# Mutating a Minibinder Against Bacterial Methionine–tRNA Ligase

Target, a bacterial methionine–tRNA ligase sequence: MAPAGAPATNAAAAAPGGTEIALDEFARVDLRTAKIVAAERVQGADKLLKLTVDIGAETRTIVAGIANRYAPEALVGRTIVVVANLKPAKLRGVLSQGMLLAASDATGQPYILTTEEPVPPGLKVK

Starting binder, 63 residues: SQEERERLVDLLQGILFKKYGNKMTNFDKHMAYEIFTKMVAKLSEGEVRRLIEIAEKILKAMQ

The predicted pose of the binder on its target:
Amino acid sequence: MAPAGAPATNAAAAAPGGTEIALDEFARVDLRTAKIVAAERVQGADKLLKLTVDIGAETRTIVAGIANRYAPEALVGRTIVVVANLKPAKLRGVLSQGMLLAASDATGQPYILTTEEPVPPGLKVK
Amino acid sequence: SQEERERLVDLLQGILFKKYGNKMTNFDKHMAYEIFTKMVAKLSEGEVRRLIEIAEKILKAMQ
């Protein structure tokens, strides 16, 4: 055990250790490219979109809270990045089998992550 | 019941997202689902039913 009061004889890892992760911790997250093949608003939940996405091996439903910036018709055909091994969630009655990645500005506006060029769905992102 | 617990989680999401959804990130909405699910799982059956009644009234008043 190395409590905060321990001597600093081998303290190189102590100062910022809480903010670092090991590479194998990052590797546990299954990030993939995906292609949106259909999108619609979630009935009764105007902040949510139901996306049907091709992840290469299969298609999935992913629910995304990006409706405040993105219209469904503008999303079809786009490449996104998804967390493919997230525990399923049920958002406003719709089962979501993953989560897309988006950056958010200070006002909560989402900006979806994509690839610089169109790519096949199902590529590992690492 | 499990059906009632799922109903309560749905109602809580409805209230939260209606009031704050434009300020919540996509991640925040997913996290809210997990937190509500864990909280509701710890409630008694009576607490679940009472909160369903309260949440339904709150949602109706917000419309």

Every structure and outcome described here came from prediction rather than measurement.

## Design 1: Q13K

The binder mutation Q13K was predicted to fall far below the parent sequence, the best design available at each step. Q13, in helix 1, had hydrogen-bonded to the backbone of target K90 and R92 and packed against R92. With lysine, no reliable complex could be modelled. The mutation probably sacrificed well-placed amide hydrogen bonds while bringing a positive charge toward two basic residues.

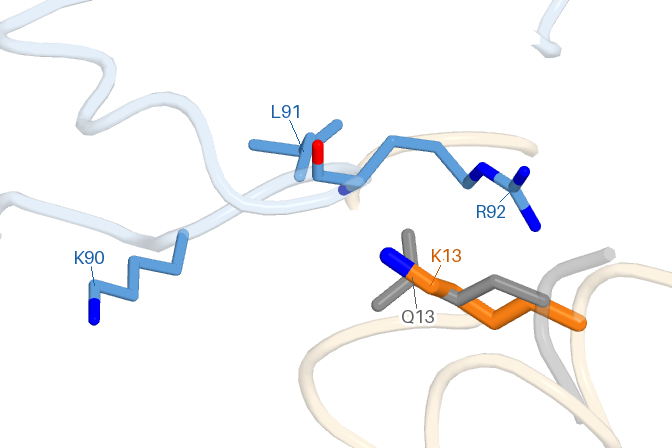
Q13K beside target K90, L91 and R92, with the old side chain in gray, the new one in orange and target residues in blue. Dashes in these pictures mark polar contacts in a single prediction; a bond that most other predictions lack is treated as absent in the text.

## Design 2: Y33L

The predicted interface for Y33L was worse than that of the parent sequence. In helix 2, Y33 had lain against the target strand formed by A89, K90 and L91. Leucine preserved hydrophobic character but removed the ring and hydroxyl. Its placement on the target was too uncertain for contacts to explain the loss.

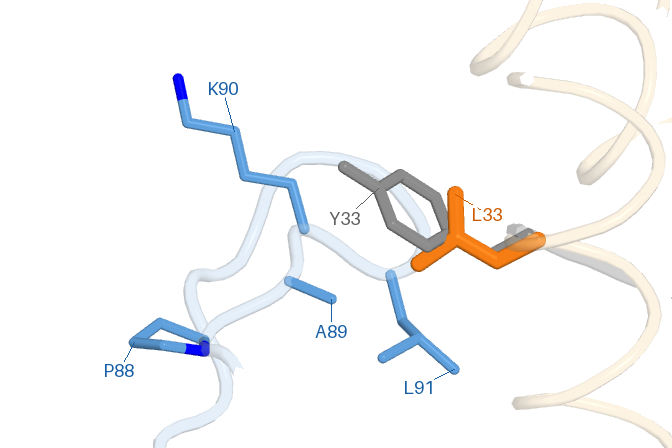
Y33L with target P88, A89, K90 and L91.

## Design 3: G21D

G21D did essentially nothing to predicted binding. G21, in helix 1, had only grazed the target loop residue K47, whereas aspartate packed against it, though without a salt bridge. Elsewhere, binder N26 gained contact with target M99, and binder H30 with target L86. However, binder N22 lost target K47, binder K29 lost target G65, and N26 gave up its hydrogen bond to the target L100 backbone. These changes may have cancelled out, and the mutation was not kept.

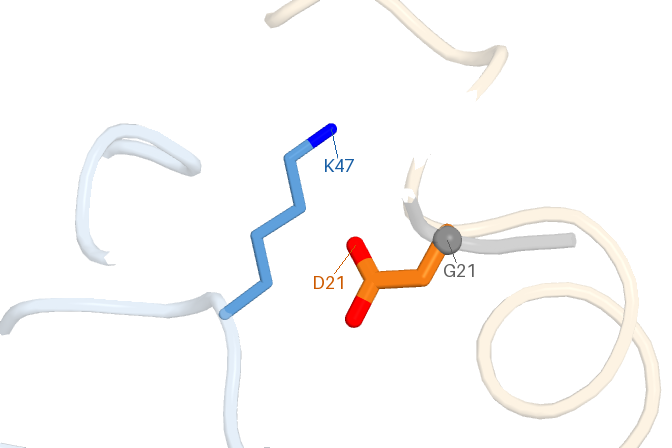
G21D next to target K47.

## Design 4: K29F

With K29F in place, the binder was predicted to bind better. K29, in helix 2, had packed against target L48 and G65. Phenylalanine retained both contacts and added target K47. An aromatic ring plausibly suited the leucine and the aliphatic stem of K47, and it also removed a positive charge near that lysine. Binder N22 gained a hydrogen bond to K47, while binder Q13 stopped packing against target R92. K29F became part of the parent sequence.

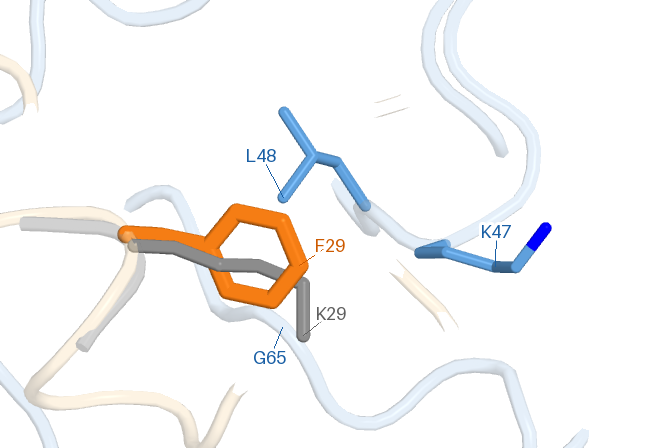
K29F among target K47, L48 and G65.

## Design 5: F17Y

Predicted binding stayed about level with F17Y. F17, in helix 1, had rested against target L48 and R92, and tyrosine did the same. The shared ring apparently supplied the useful packing, while the added hydroxyl made no hydrogen bond to the target. The parent sequence retained F17.

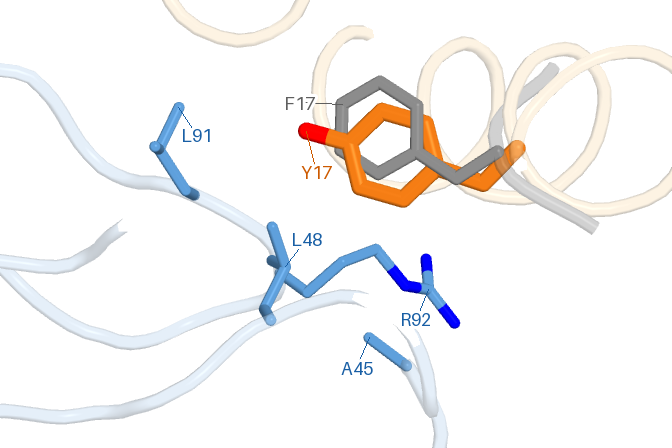
F17Y with target A45, L48, L91 and R92.

## Design 6: Q13R

Computed against the parent sequence, Q13R was strongly negative for binding. Glutamine's hydrogen bonds to the backbone of target K90 and R92 gave way to a complex that could not be modelled with confidence. Arginine has several hydrogen-bond donors but, like lysine, is longer than glutamine and positively charged. Together, the two mutations suggested that this site suited a neutral amide far better than a long basic side chain.

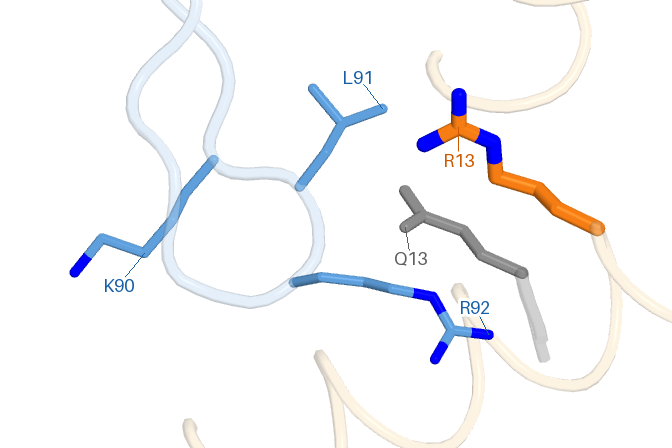
Q13R beside target K90, L91 and R92.

## Design 7: H30M

H30M was predicted to match the parent sequence. H30, in helix 2, had packed against target L91 and M99. Methionine kept both contacts and reached target A89 as well. A flexible nonpolar chain thus seemed acceptable among these hydrophobic residues, but the extra contact brought no clear advantage, and H30 was retained.

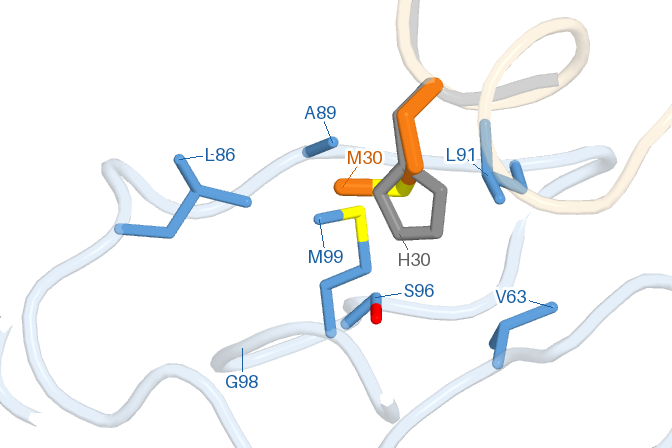
H30M among target V63, L86, A89, L91, S96, G98 and M99.

## Design 8: L59V

The predicted interface for L59V was about equal to that of the parent sequence. Position 59 lay in helix 3, and neither leucine nor valine made a persistent contact with the target. Shortening a side chain outside the interface apparently mattered little, so the parent sequence stood.

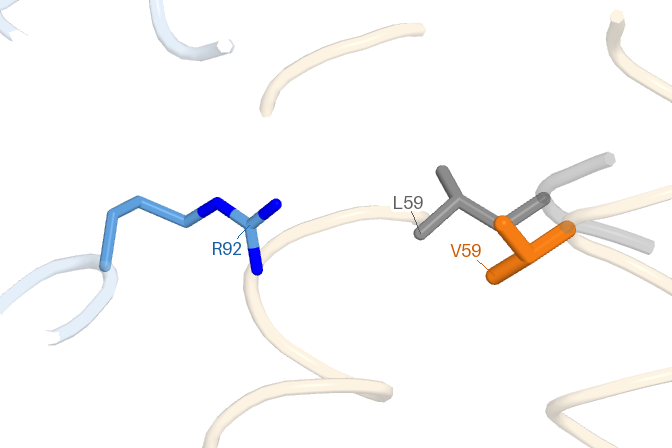
L59V shown with target R92.

## Design 9: D10G

D10G reduced predicted binding. D10, in helix 1, had engaged the target loop residue R92 through a salt bridge, packing and a hydrogen bond from its own backbone. Glycine preserved only the backbone bond. Losing the carboxylate that paired with arginine was the likeliest cause, although glycine's low helix propensity may have contributed. D10 was retained.

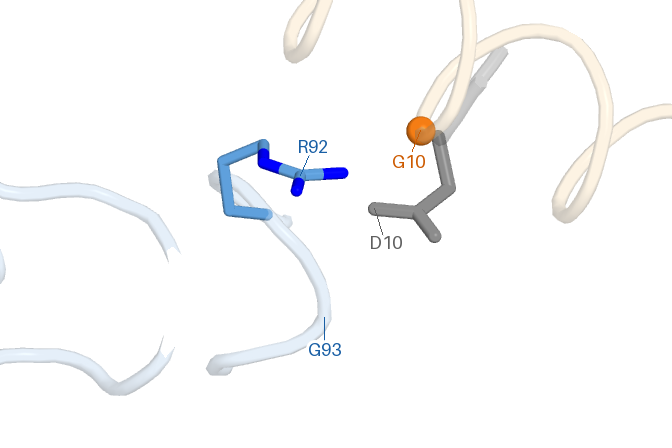
D10G near target R92 and G93.

## Design 10: Y33E

Carrying Y33E, the binder was expected to bind better. Tyrosine had covered target A89, K90 and L91, whereas glutamate packed only against A89. Meanwhile, binder H30 gained a hydrogen bond to the backbone of target V63. Removing the bulky ring may have let helix 2 settle more favorably. The negative charge might also have suited nearby target K90, but no salt bridge appeared. Y33E joined K29F in the parent sequence.

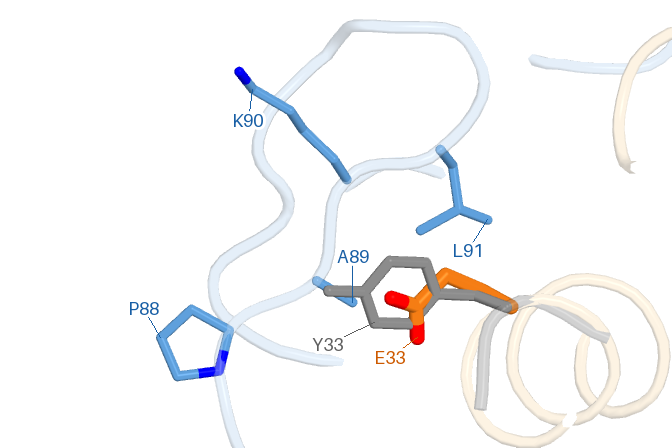
Y33E with target P88, A89, K90 and L91.

## Design 11: F27W

Predicted binding went down with F27W. F27, in helix 2, had packed against M99 on a target strand, but tryptophan made only glancing contact with it. The larger indole probably could not take up the position of the phenyl ring, so added bulk yielded less packing. F27 was retained.

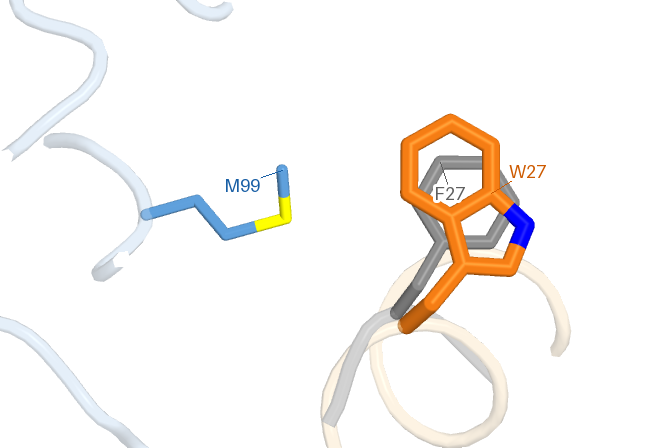
F27W next to target M99.

## Design 12: E33A

The computed outcome for E33A was flat relative to the parent sequence. Glutamate had packed against target A89, and alanine touched target L91 instead. Because a methyl group served about as well as an acidic side chain, the earlier gain from Y33E probably owed more to removing tyrosine than to adding charge. E33 remained in the parent sequence.

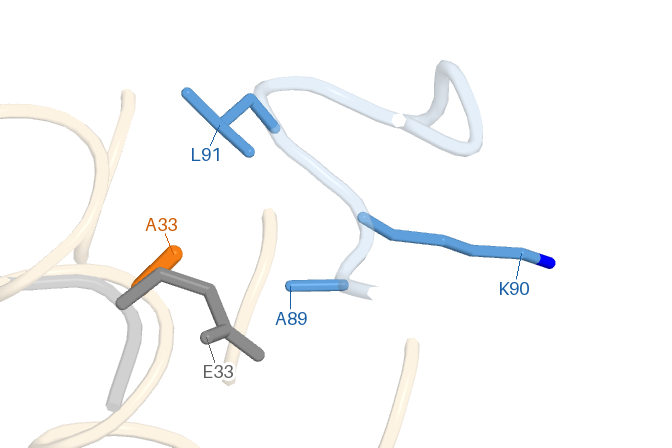
E33A beside target A89, K90 and L91.

## Design 13: E33L

E33L was predicted to underperform the parent sequence by a wide margin. Leucine extended glutamate's contact with target A89 to K90 and L91, the same residues tyrosine had covered, and binder Q13 again packed against target R92. The contacts alone therefore did not explain the loss. Leucine had now fared poorly in two backgrounds, while glutamate and alanine had both done well. One reading was that a bulky, largely nonpolar side chain here held helix 2 in a less favorable position. The mutation was dropped.

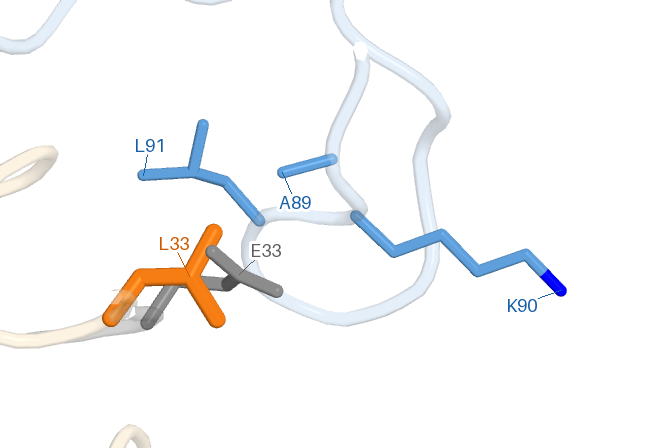
E33L beside target A89, K90 and L91.

## Design 14: E6H

E6H made essentially no difference to predicted binding. E6, early in helix 1, had only brushed target K90, and histidine made no lasting contact with the target. The glutamate's charge seemed to contribute little from this peripheral position. The parent sequence was unchanged.

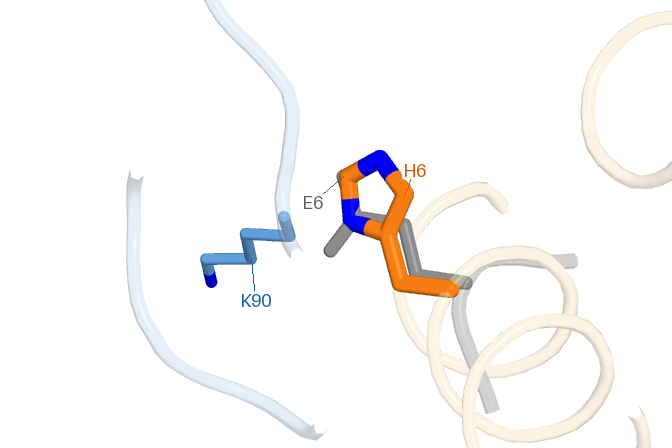
E6H shown with target K90.

## Design 15: H30Y

With H30Y in place, the binder was predicted to bind better. Histidine had packed against target L91 and M99 and hydrogen-bonded to the target V63 backbone. Tyrosine kept those interactions, extended its packing to target L86, A89 and S96, and added hydrogen bonds to S96 and the target G98 backbone.

Tyrosine plausibly suited this site because its ring could fill the hydrophobic space while its hydroxyl reached polar partners. Methionine, which had added only packing, had brought no gain in an earlier background. H30Y was carried forward with K29F and Y33E.

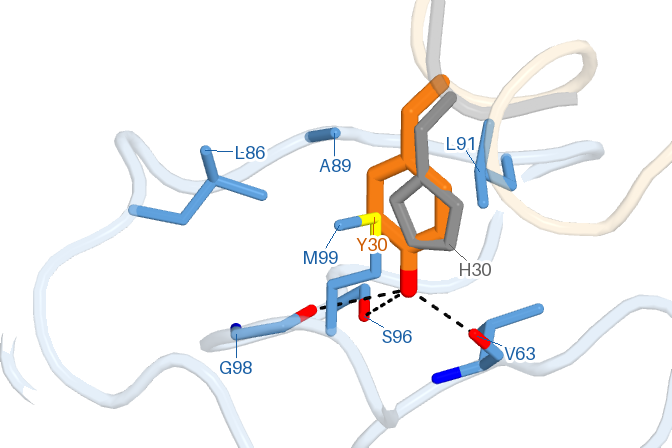
H30Y among target V63, L86, A89, L91, S96, G98 and M99.

## Design 16: N22G

Predicted binding held steady with N22G. Although N22, in helix 1, had hydrogen-bonded to target K47 in an earlier design, it only skimmed that residue in the current parent sequence. Glycine made similarly faint contact with target K47 and N68. The asparagine side chain appeared dispensable, but removing it offered no benefit, and it was retained.

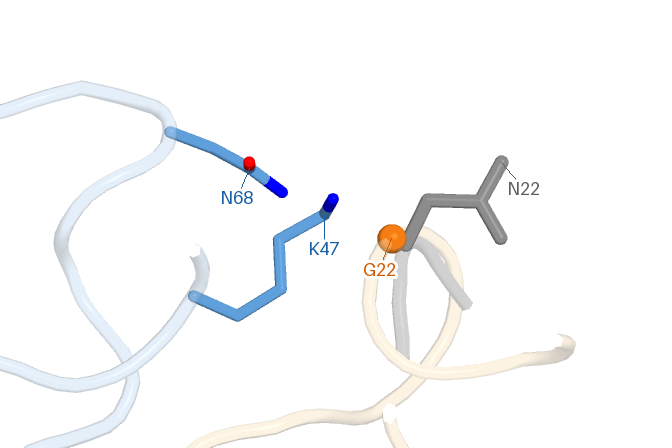
N22G near target K47 and N68.

## Design 17: M24L

Computed against the parent sequence, M24L was negative for binding. M24, in the loop between helices 1 and 2, had made no consistent contact with the target. Leucine gained a hydrogen bond from its backbone to target K47, so the contacts did not account for the decline. The branched side chain may have altered the loop or the binder's internal packing. M24 was kept.

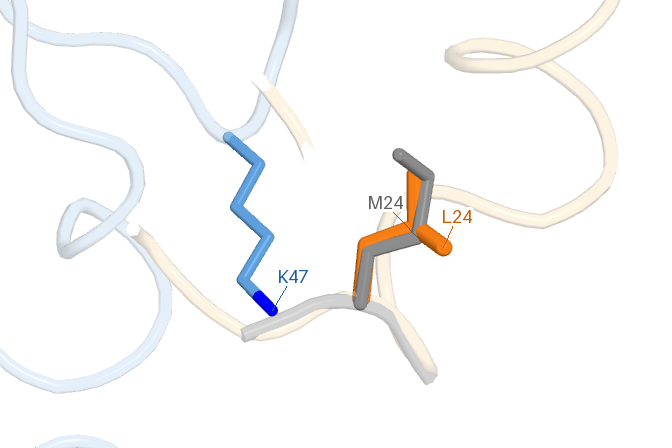
M24L shown with target K47.

## Design 18: G21A

G21A was predicted to underperform the parent sequence. Alanine turned glycine's marginal contact with target K47 into packing. Binder F29 lost its own contact with K47, while binder Y30 gained packing against target G98. The methyl group may have drawn K47 away from the more useful phenylalanine ring. Size alone was an unlikely explanation, since the larger aspartate had been tolerated, albeit before F29 was present. G21 was retained.

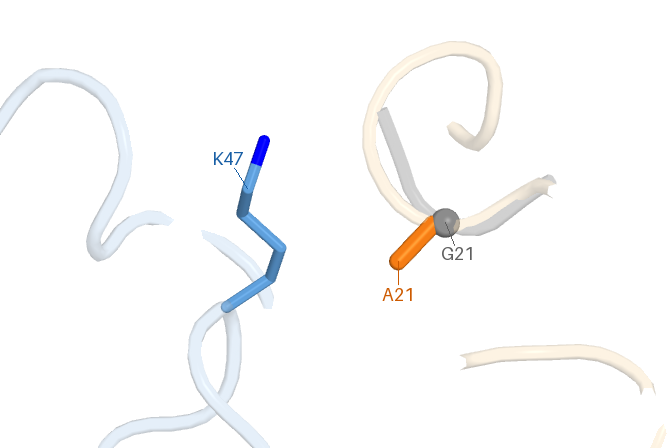
G21A next to target K47.

## Design 19: E6D

The predicted interface for E6D was about the same as that of the parent sequence. Aspartate preserved the negative charge but, being shorter, lost glutamate's faint contact with target K90. As with histidine, the result suggested that position 6 contributed little to the interface, and the mutation was not adopted.

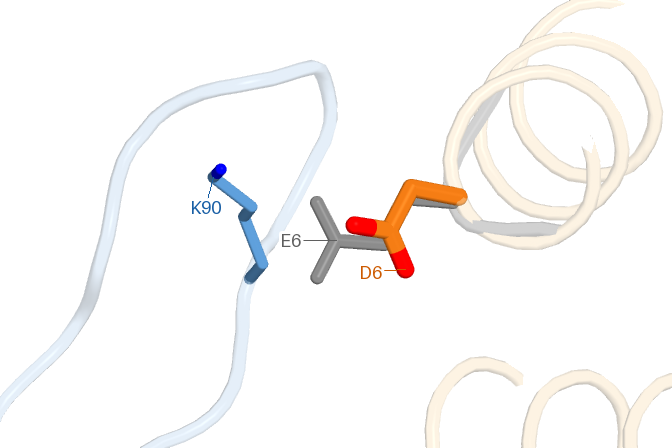
E6D shown with target K90.

## The final design

The best design was Design 15, which combined K29F, H30Y and Y33E, all in helix 2. Its interface was modelled with confidence, and it was predicted to bind far better than the starting binder.

Final binder: SQEERERLVDLLQGILFKKYGNKMTNFDFYMAEEIFTKMVAKLSEGEVRRLIEIAEKILKAMQ

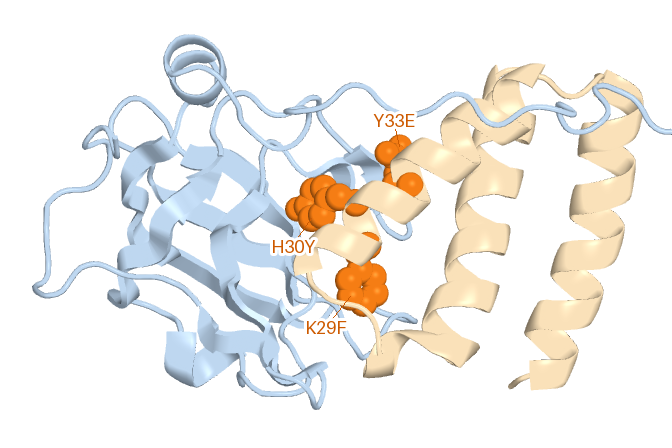
The final complex, with the target in pale blue, the binder in pale orange and side chains that differ from the start as orange spheres.

## What the predictions favored

On helix 1, the predictions favored side chains that complemented the target around R92. Binder D10 supplied an acidic partner for the arginine, and Q13 supplied a neutral amide for the backbone of target K90 and R92. At binder position 17, either phenylalanine or tyrosine served to cover target L48 and R92.

On helix 2, they favored aromatic rings matched to their sites. Binder F27 met target M99, and F29 covered target K47, L48 and G65. Binder Y30 combined broad hydrophobic packing with hydrogen bonds to target V63, S96 and G98. Position 33 was best served by glutamate or alanine. Binder N26 packed against target A64 and hydrogen-bonded to the backbone of target G65 and L100, while T25, in the preceding binder loop, touched target S104. Neither was mutated, so their importance remained untested.

The predictions argued against basic residues at binder position 13, glycine at 10, tryptophan at 27, and tyrosine or especially leucine at 33. Alanine at 21 and leucine at 24 were also unfavorable, whereas positions 6, 22 and 59 tolerated the mutations tried. Added contact was not enough in itself: the predictions favored acidic or neutral polar partners near target R92, well-fitted rings at binder positions 27, 29 and 30, and no large hydrophobic side chain at 33.